# Designing a minibinder against Pseudovibrio MutT

The target was the 8-oxo-dGTP pyrophosphatase MutT, a NUDIX family protein from Pseudovibrio.

Target sequence: MQPRHKAYVYMTCGTHLLVFDEPETNIAGTLQVPGGTLDPGESYLQAARREFEEETGLSVTGALEHFEGHDYFYDHSKTLDAELHRRRFFHLNVQEKAKQNWDHYEMTPNDGGDPILFRFFWVDLANNETKSKLMMHGGFDLPLQQLCKRLNIAQ

Starting minibinder: MSDDEEFLETAEAIGGKPLADIYYRVSETETVRVLLFKRGAALITLLDADGNPLGTDKAVFPPGTRRPTLAQAELLADAIREKIAQ

Folding the sequences together gives this model.
Amino acid sequence: MQPRHKAYVYMTCGTHLLVFDEPETNIAGTLQVPGGTLDPGESYLQAARREFEEETGLSVTGALEHFEGHDYFYDHSKTLDAELHRRRFFHLNVQEKAKQNWDHYEMTPNDGGDPILFRFFWVDLANNETKSKLMMHGGFDLPLQQLCKRLNIAQ
Amino acid sequence: MSDDEEFLETAEAIGGKPLADIYYRVSETETVRVLLFKRGAALITLLDADGNPLGTDKAVFPPGTRRPTLAQAELLADAIREKIAQ
């Protein structure tokens, strides 16, 4: 089994986290953070910066700080092939929100499909109801909890 | 607090006490210990022939996993070996 290397960026302003969903695909309403698969020869940090800028349309204006990582195993009982994602999570702290909410198209998806609409907005991690919704997806509850500890947000 | 201790604290906060503590022989001289929590978080320790820790890795298994496979343990041993070699 060959791992797929993934890098993710958690951008925060105060207690707010930048998230997006894909309102026009079959996963509409599922909240995500910018990230993706490393290109050949990339480090995790290089991929984090590239994926963040490509997906958000923003420029990285601060330090990307690695804060967590894990090897995520997908449910093998539901697929013919095993899938392993080797994930590294980066924190980008900013002093101001450059934009409050916006749409950005991924014009050249790696799979060669139609452009994908990403809808970006901020969620307040100090709100327990919002946090609970984010903690329900795909092993991302662990980095989210670690991020909250970094931010001194009560769990 | 070490990175591993912080991970274990978070895994316990999410999933409660460990679900399983399993040992896999992955070579003539090495064993992998898997400390598994209910929501799939696990701390992996690579052990030498005397039971001394060589290194660790953090993993997440699918929800409902009660016992990782030997193949999964072997992949995680490789991850630890790569970290040690750095």

Every structure and outcome here was computed, and none has been tested in the laboratory.

## The first helix and the fourth strand

Let's begin with E6D/I14L/V60Q. On the binder's first helix, E6 grazed the target's Q146 and K149, while I14 rested on its D141, L142 and Q145. On the fourth strand, V60 lay against the target's H70 and Y72 and made backbone hydrogen bonds to its D71 and F73. Predicted binding was greatly reduced, and no reliable pose emerged. A polar glutamine may have suited that aromatic patch poorly, though any of the changes could have been responsible.

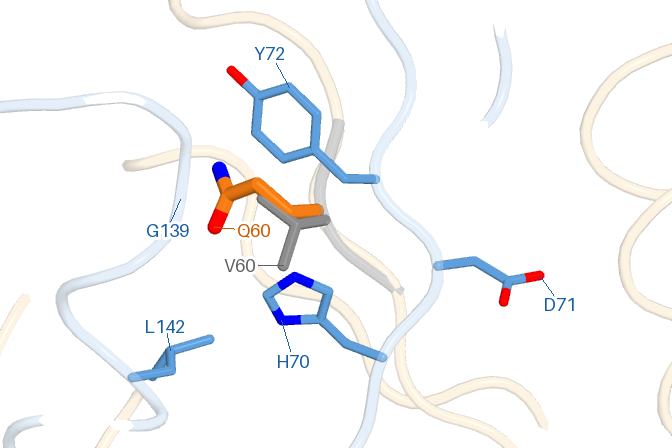
V60Q near the target's H70, Y72 and L142, with the old side chain gray, the new one orange and target residues blue. Each close-up shows one of several predicted models, with close polar atoms joined by dashes; only those that persist from model to model count as bonds in the text.

E9R/A11Y/I14L stayed within the first helix. E9 formed a salt bridge with the target's K149, A11 brushed its L142, and I14 sat beside that same leucine. The mutant underperformed the starting design in silico. Its placement was uncertain, but arginine would have turned an attraction to K149 into a repulsion.

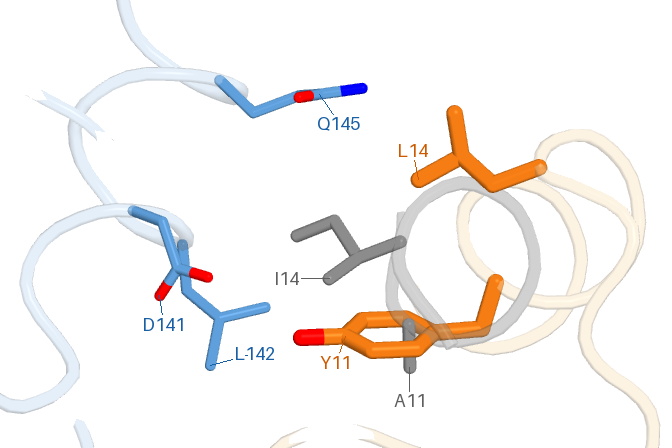
I14L and A11Y beside the target's D141, L142 and Q145.

## The second helix and its neighbors

Next came P62V/L75I. P62, just past the fourth strand, leaned on the target's F73 and D75, and L75 in the second helix touched its M1. Predicted affinity decreased sharply, leaving no trustworthy complex. Proline restrains the backbone, so valine may have loosened the loop, while isoleucine is somewhat less comfortable in a helix than leucine.

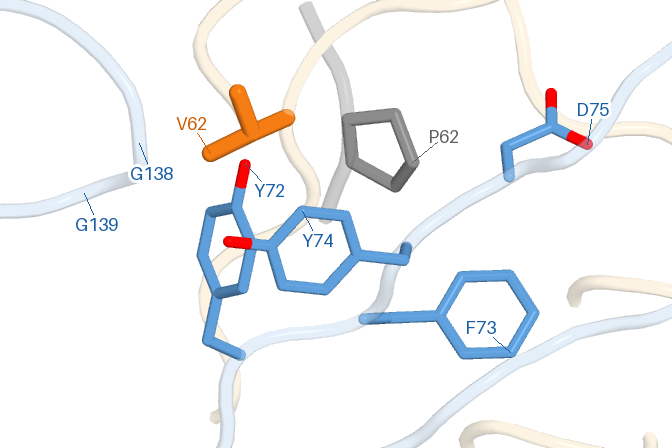
P62V near the target's F73, Y74 and D75.

T10L/L75A altered both helices. T10 lay against the target's Q145 and hydrogen-bonded to its Q146, and L75 supplied the contact with its M1. The pair was computed to be unfavorable. With no clear pose, we can only infer a cost from losing threonine's hydroxyl or most of leucine's nonpolar surface.

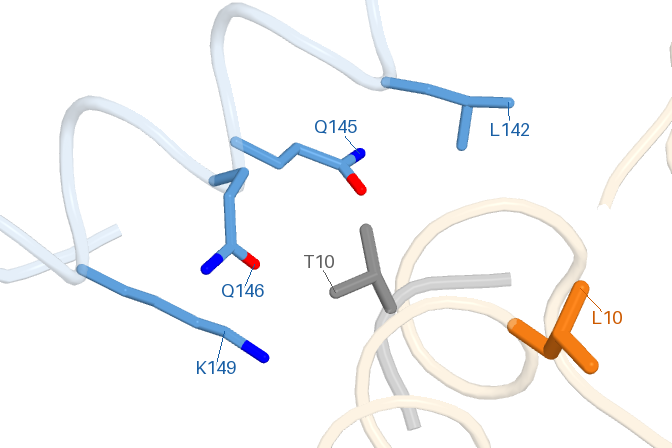
T10L among the target's L142, Q145, Q146 and K149.

In F7V/F61R/E82Q, the original F7 covered the target's L142, F61 met its F73, and E82 paired with its R86. This mutant fell far short of the running best in silico and could not be placed with confidence. It gave up both aromatic packing and a charge pair, and their costs could not be separated.

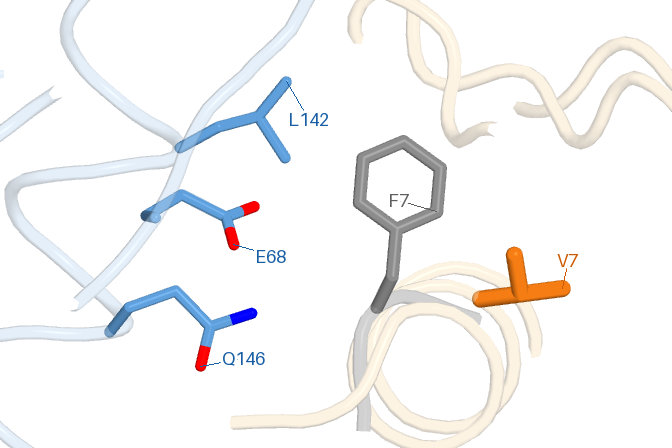
F7V near the target's E68, L142 and Q146.

Now consider K58R/Q72E. K58 formed a salt bridge with the target's E68, lay along its H70 and bonded through the backbone to its D71. The binder's Q72 rested on the target's F73. Predicted binding was much reduced, with no dependable geometry. Arginine's broader tip may have fitted poorly, or glutamate may have been costly to shield from water against an aromatic ring.

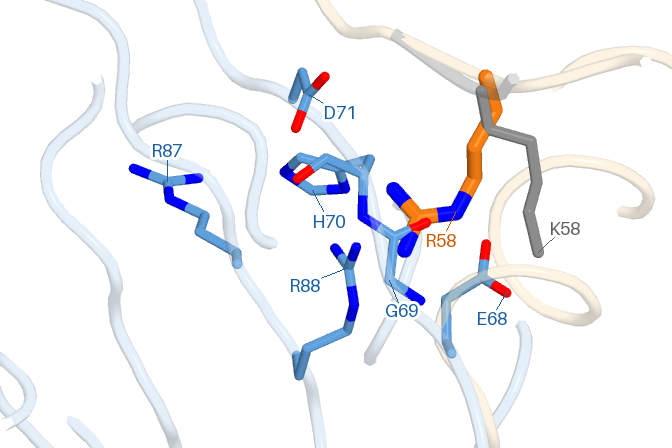
K58R beside the target's E68, H70 and D71.

T10I/F61V/Q72D revisited T10, the partner of the target's Q145 and Q146, along with F61 and Q72, which both touched its F73. The combination was computed to be strongly unfavorable. The pose was unresolved, but shortening both side chains around F73 plausibly left that ring less covered.

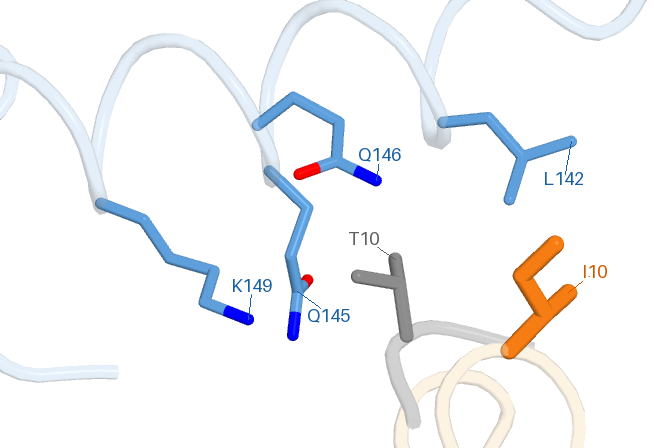
T10I near the target's L142, Q145 and Q146.

## Light contacts and the paired strands

E6Q/A11I changed residues that only skimmed the target, E6 at its Q146 and K149 and A11 at its L142. Predicted affinity decreased, and the binding mode was left in doubt. Such faint contacts offered little explanation, although glutamine did remove a negative charge near the lysine.

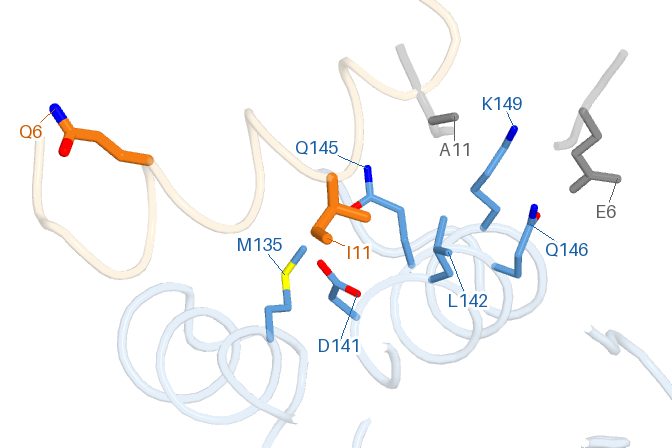
E6Q and A11I with the target's L142, Q146 and K149.

Then came A59K/V60W/A79W. A59 lightly touched the target's H70, D71 and F73, V60 sat on its H70 and Y72, and A79 just reached its D71 and R86. The mutant underperformed badly in silico, with no convincing pose. Every replacement was much larger, so crowding may have kept the binder's strand from pairing with the target's.

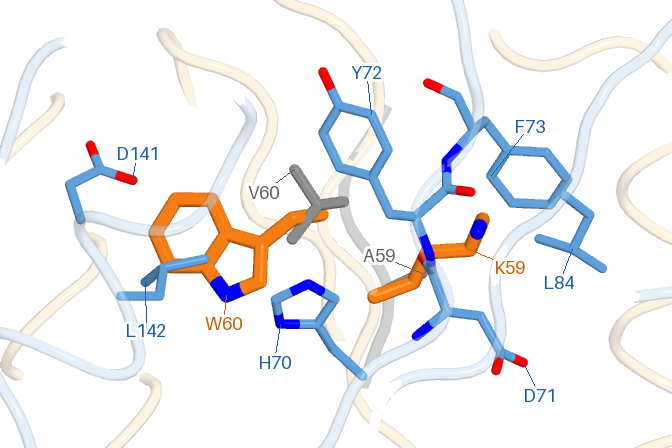
V60W and A59K along the target's H70, D71, Y72 and F73.

D57S/V60Q/A79V included D57, which sat close to a like charge, the target's D71. V60 occupied the patch formed by the target's H70 and Y72, and A79 grazed its D71 and R86. Predicted binding was heavily reduced, and no firm structure resulted. Any relief of repulsion was apparently outweighed. Glutamine at position 60 was a suspect again, though it was never tried alone.

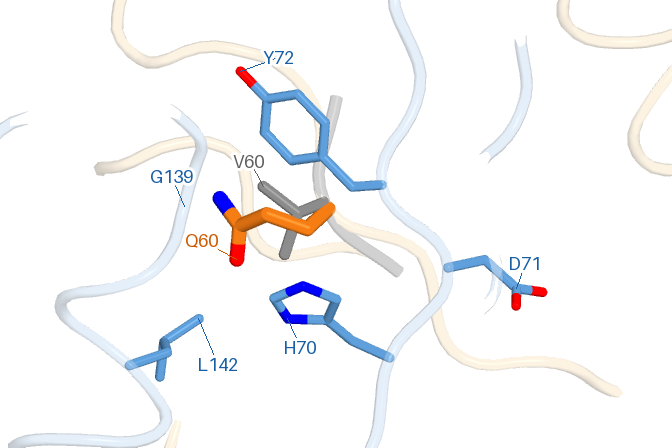
V60Q beside the target's H70, Y72 and G139.

D57N/P62M/L76W replaced the same aspartate near the target's D71, the proline on its F73 and D75, and L76, which nestled against its D71 and F73. Here predicted affinity decreased steeply. No pose was credible, but tryptophan may have overfilled the leucine's space, and the loop again lost proline's rigidity.

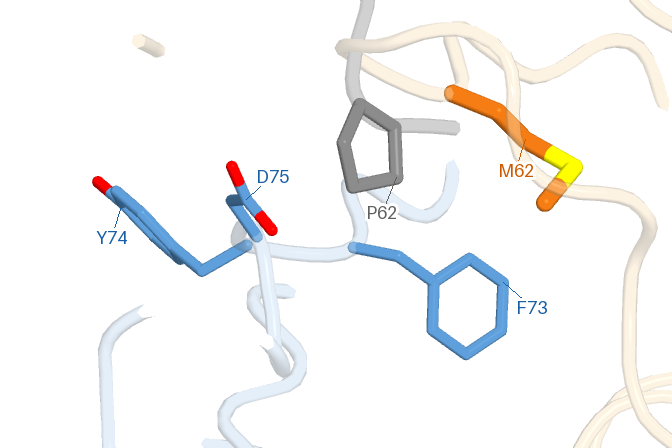
P62M near the target's F73, Y74 and D75.

With E9D/A59D, the residues in question were E9, paired with the target's K149, and A59, brushing its H70, D71 and F73. These changes were computed to be highly unfavorable and gave no settled complex. Aspartate is a poor strand former, and at position 59 it would also have brought another negative charge toward the target's D71.

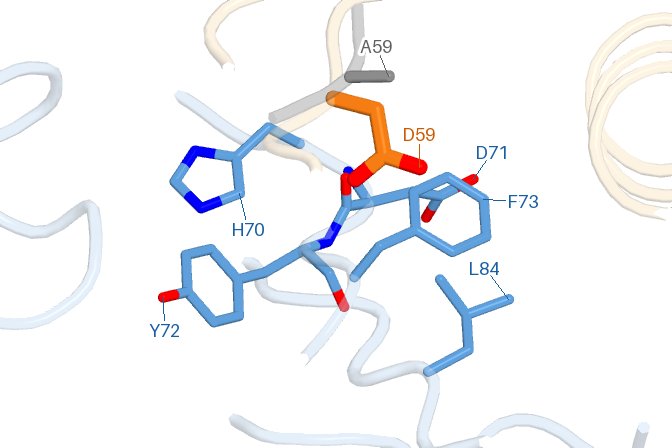
A59D beside the target's H70, D71 and F73.

E6L/D57E/P62F took up E6, at the fringe of the target's Q146 and K149, D57, near its D71, and P62, on its F73 and D75. Predicted binding was greatly reduced, and the arrangement remained uncertain. Glutamate preserved the charge conflict, and phenylalanine, like valine and methionine, could not have constrained the loop as proline did.

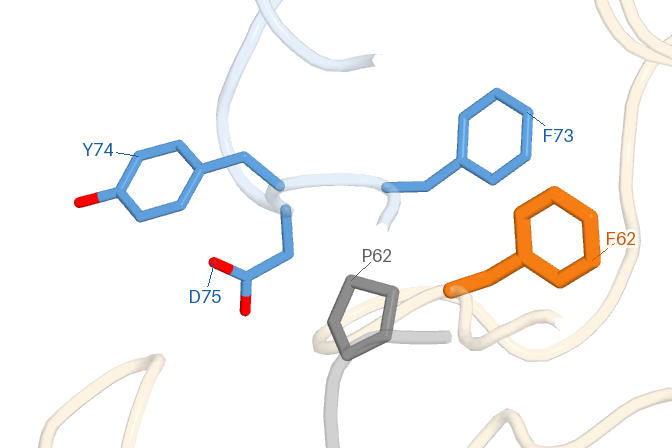
P62F near the target's F73, Y74 and D75.

## The scaffold behind the interface

That brings us to S27N/L43Y/L70P, in the binder's first strand, third strand and second helix. None of the old residues had a persistent contact with the target. The mutant outperformed the starting design in silico and became the running best. The new residues made no lasting contacts either, and the binder's T10 lost its packing against the target's Q145. The contacts did not explain the gain, which may have come from the binder's own fold.

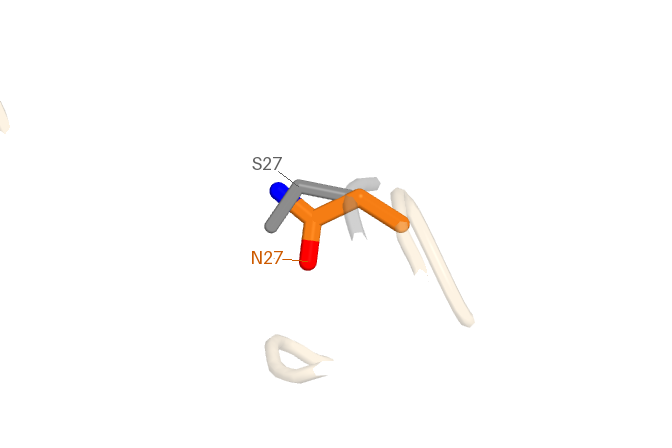
S27N, with no target residue close enough to be drawn.

On that background, R25E/I84A changed a first-strand arginine and a second-helix isoleucine, neither in steady touch with the target. Predicted affinity increased, and both changes were carried forward. The replacements also stayed clear of the target, but T10 regained its contact with the target's Q145. Any effect was presumably indirect, since the previous gain had come with the loss of that very contact.

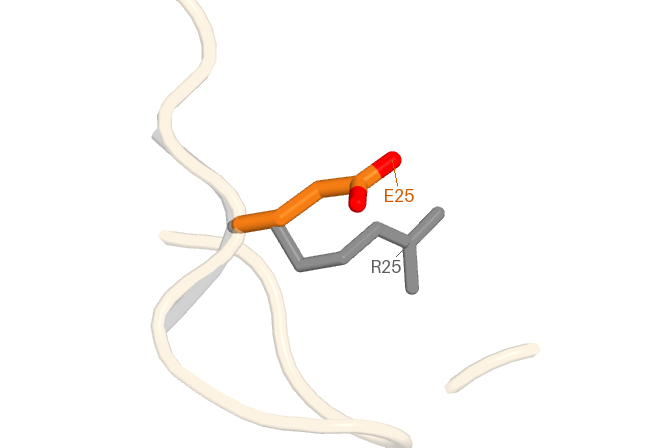
R25E, with no target residue near enough to appear.

## The fourth strand and an outlying loop

T31R/R39G/V60F was built on that new running best. T31 had no regular target contact, and the loop residue R39 by then only grazed the target's M135. V60 lay on the target's H70, Y72 and G139, with backbone bonds to its D71 and F73. Predicted binding was improved, and the changes were kept.

Neither R31 nor G39 held a contact, but F60 retained all of valine's and also reached the target's L142. The pose shifted. The binder's D3 and E6 formed salt bridges with the target's K149, replacing the one from E9, and K58 packed against the target's E68. Meanwhile E6 left the target's Q146, and T10 left its L142. Phenylalanine plausibly filled a nonpolar space for which glutamine was too polar and tryptophan perhaps too large, but no mutant isolated any of these.

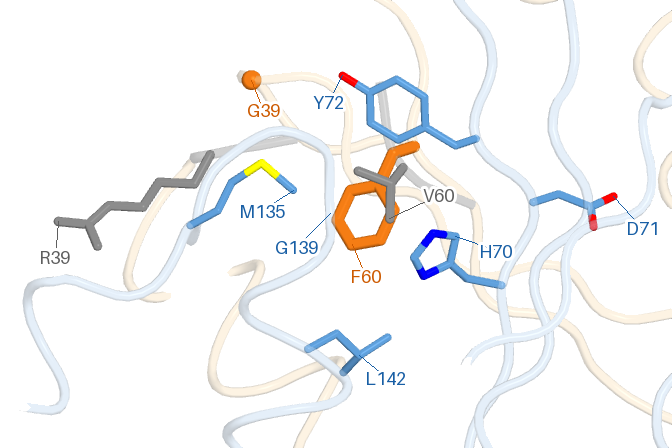
V60F and R39G with the target's H70, Y72, M135, G139 and L142.

## The interface as a whole

The best design overall carried R25E/S27N/T31R/R39G/L43Y/V60F/L70P/I84A. It far outperformed the starting design in silico, and its interface was predicted with confidence.

Final minibinder: MSDDEEFLETAEAIGGKPLADIYYEVNETERVRVLLFKGGAAYITLLDADGNPLGTDKAFFPPGTRRPTPAQAELLADAIREKAAQ

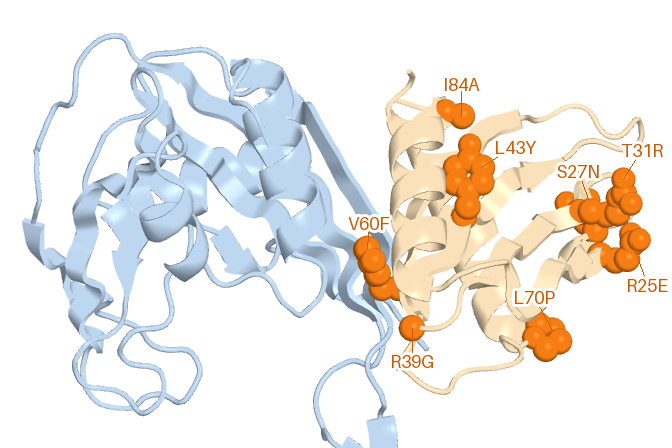
The whole final complex, with the target pale blue, the binder pale orange and side chains that differ from the start as orange spheres.

So what did this target want? The predictions favored a binder strand paired with the target's D71 and F73 through the backbones of K58 and F60. They favored lysine at 58, facing the target's E68, a small residue at 59, and phenylalanine at 60, spanning the target's H70, Y72, G139 and L142. Around the target's F73, they favored the binder's aromatic F61, rigid P62, neutral Q72 and nonpolar L76.

Toward the edges, the favored design set L75 against the target's M1 and L84, and a small A79 and acidic E82 against its R86. Acidic residues at binder positions 3 and 6 met the target's K149.

The predictions argued against charge at 59, glutamine at 60, acids at 72, tryptophan at 60, 76 or 79, and replacing P62. Mutants that neutralized D57 also fared poorly, despite its nearness to the target's D71. Because changes always came in groups, each of these preferences is an inference. The predictions also rewarded changes away from the contact surface, so the supporting scaffold deserves attention too.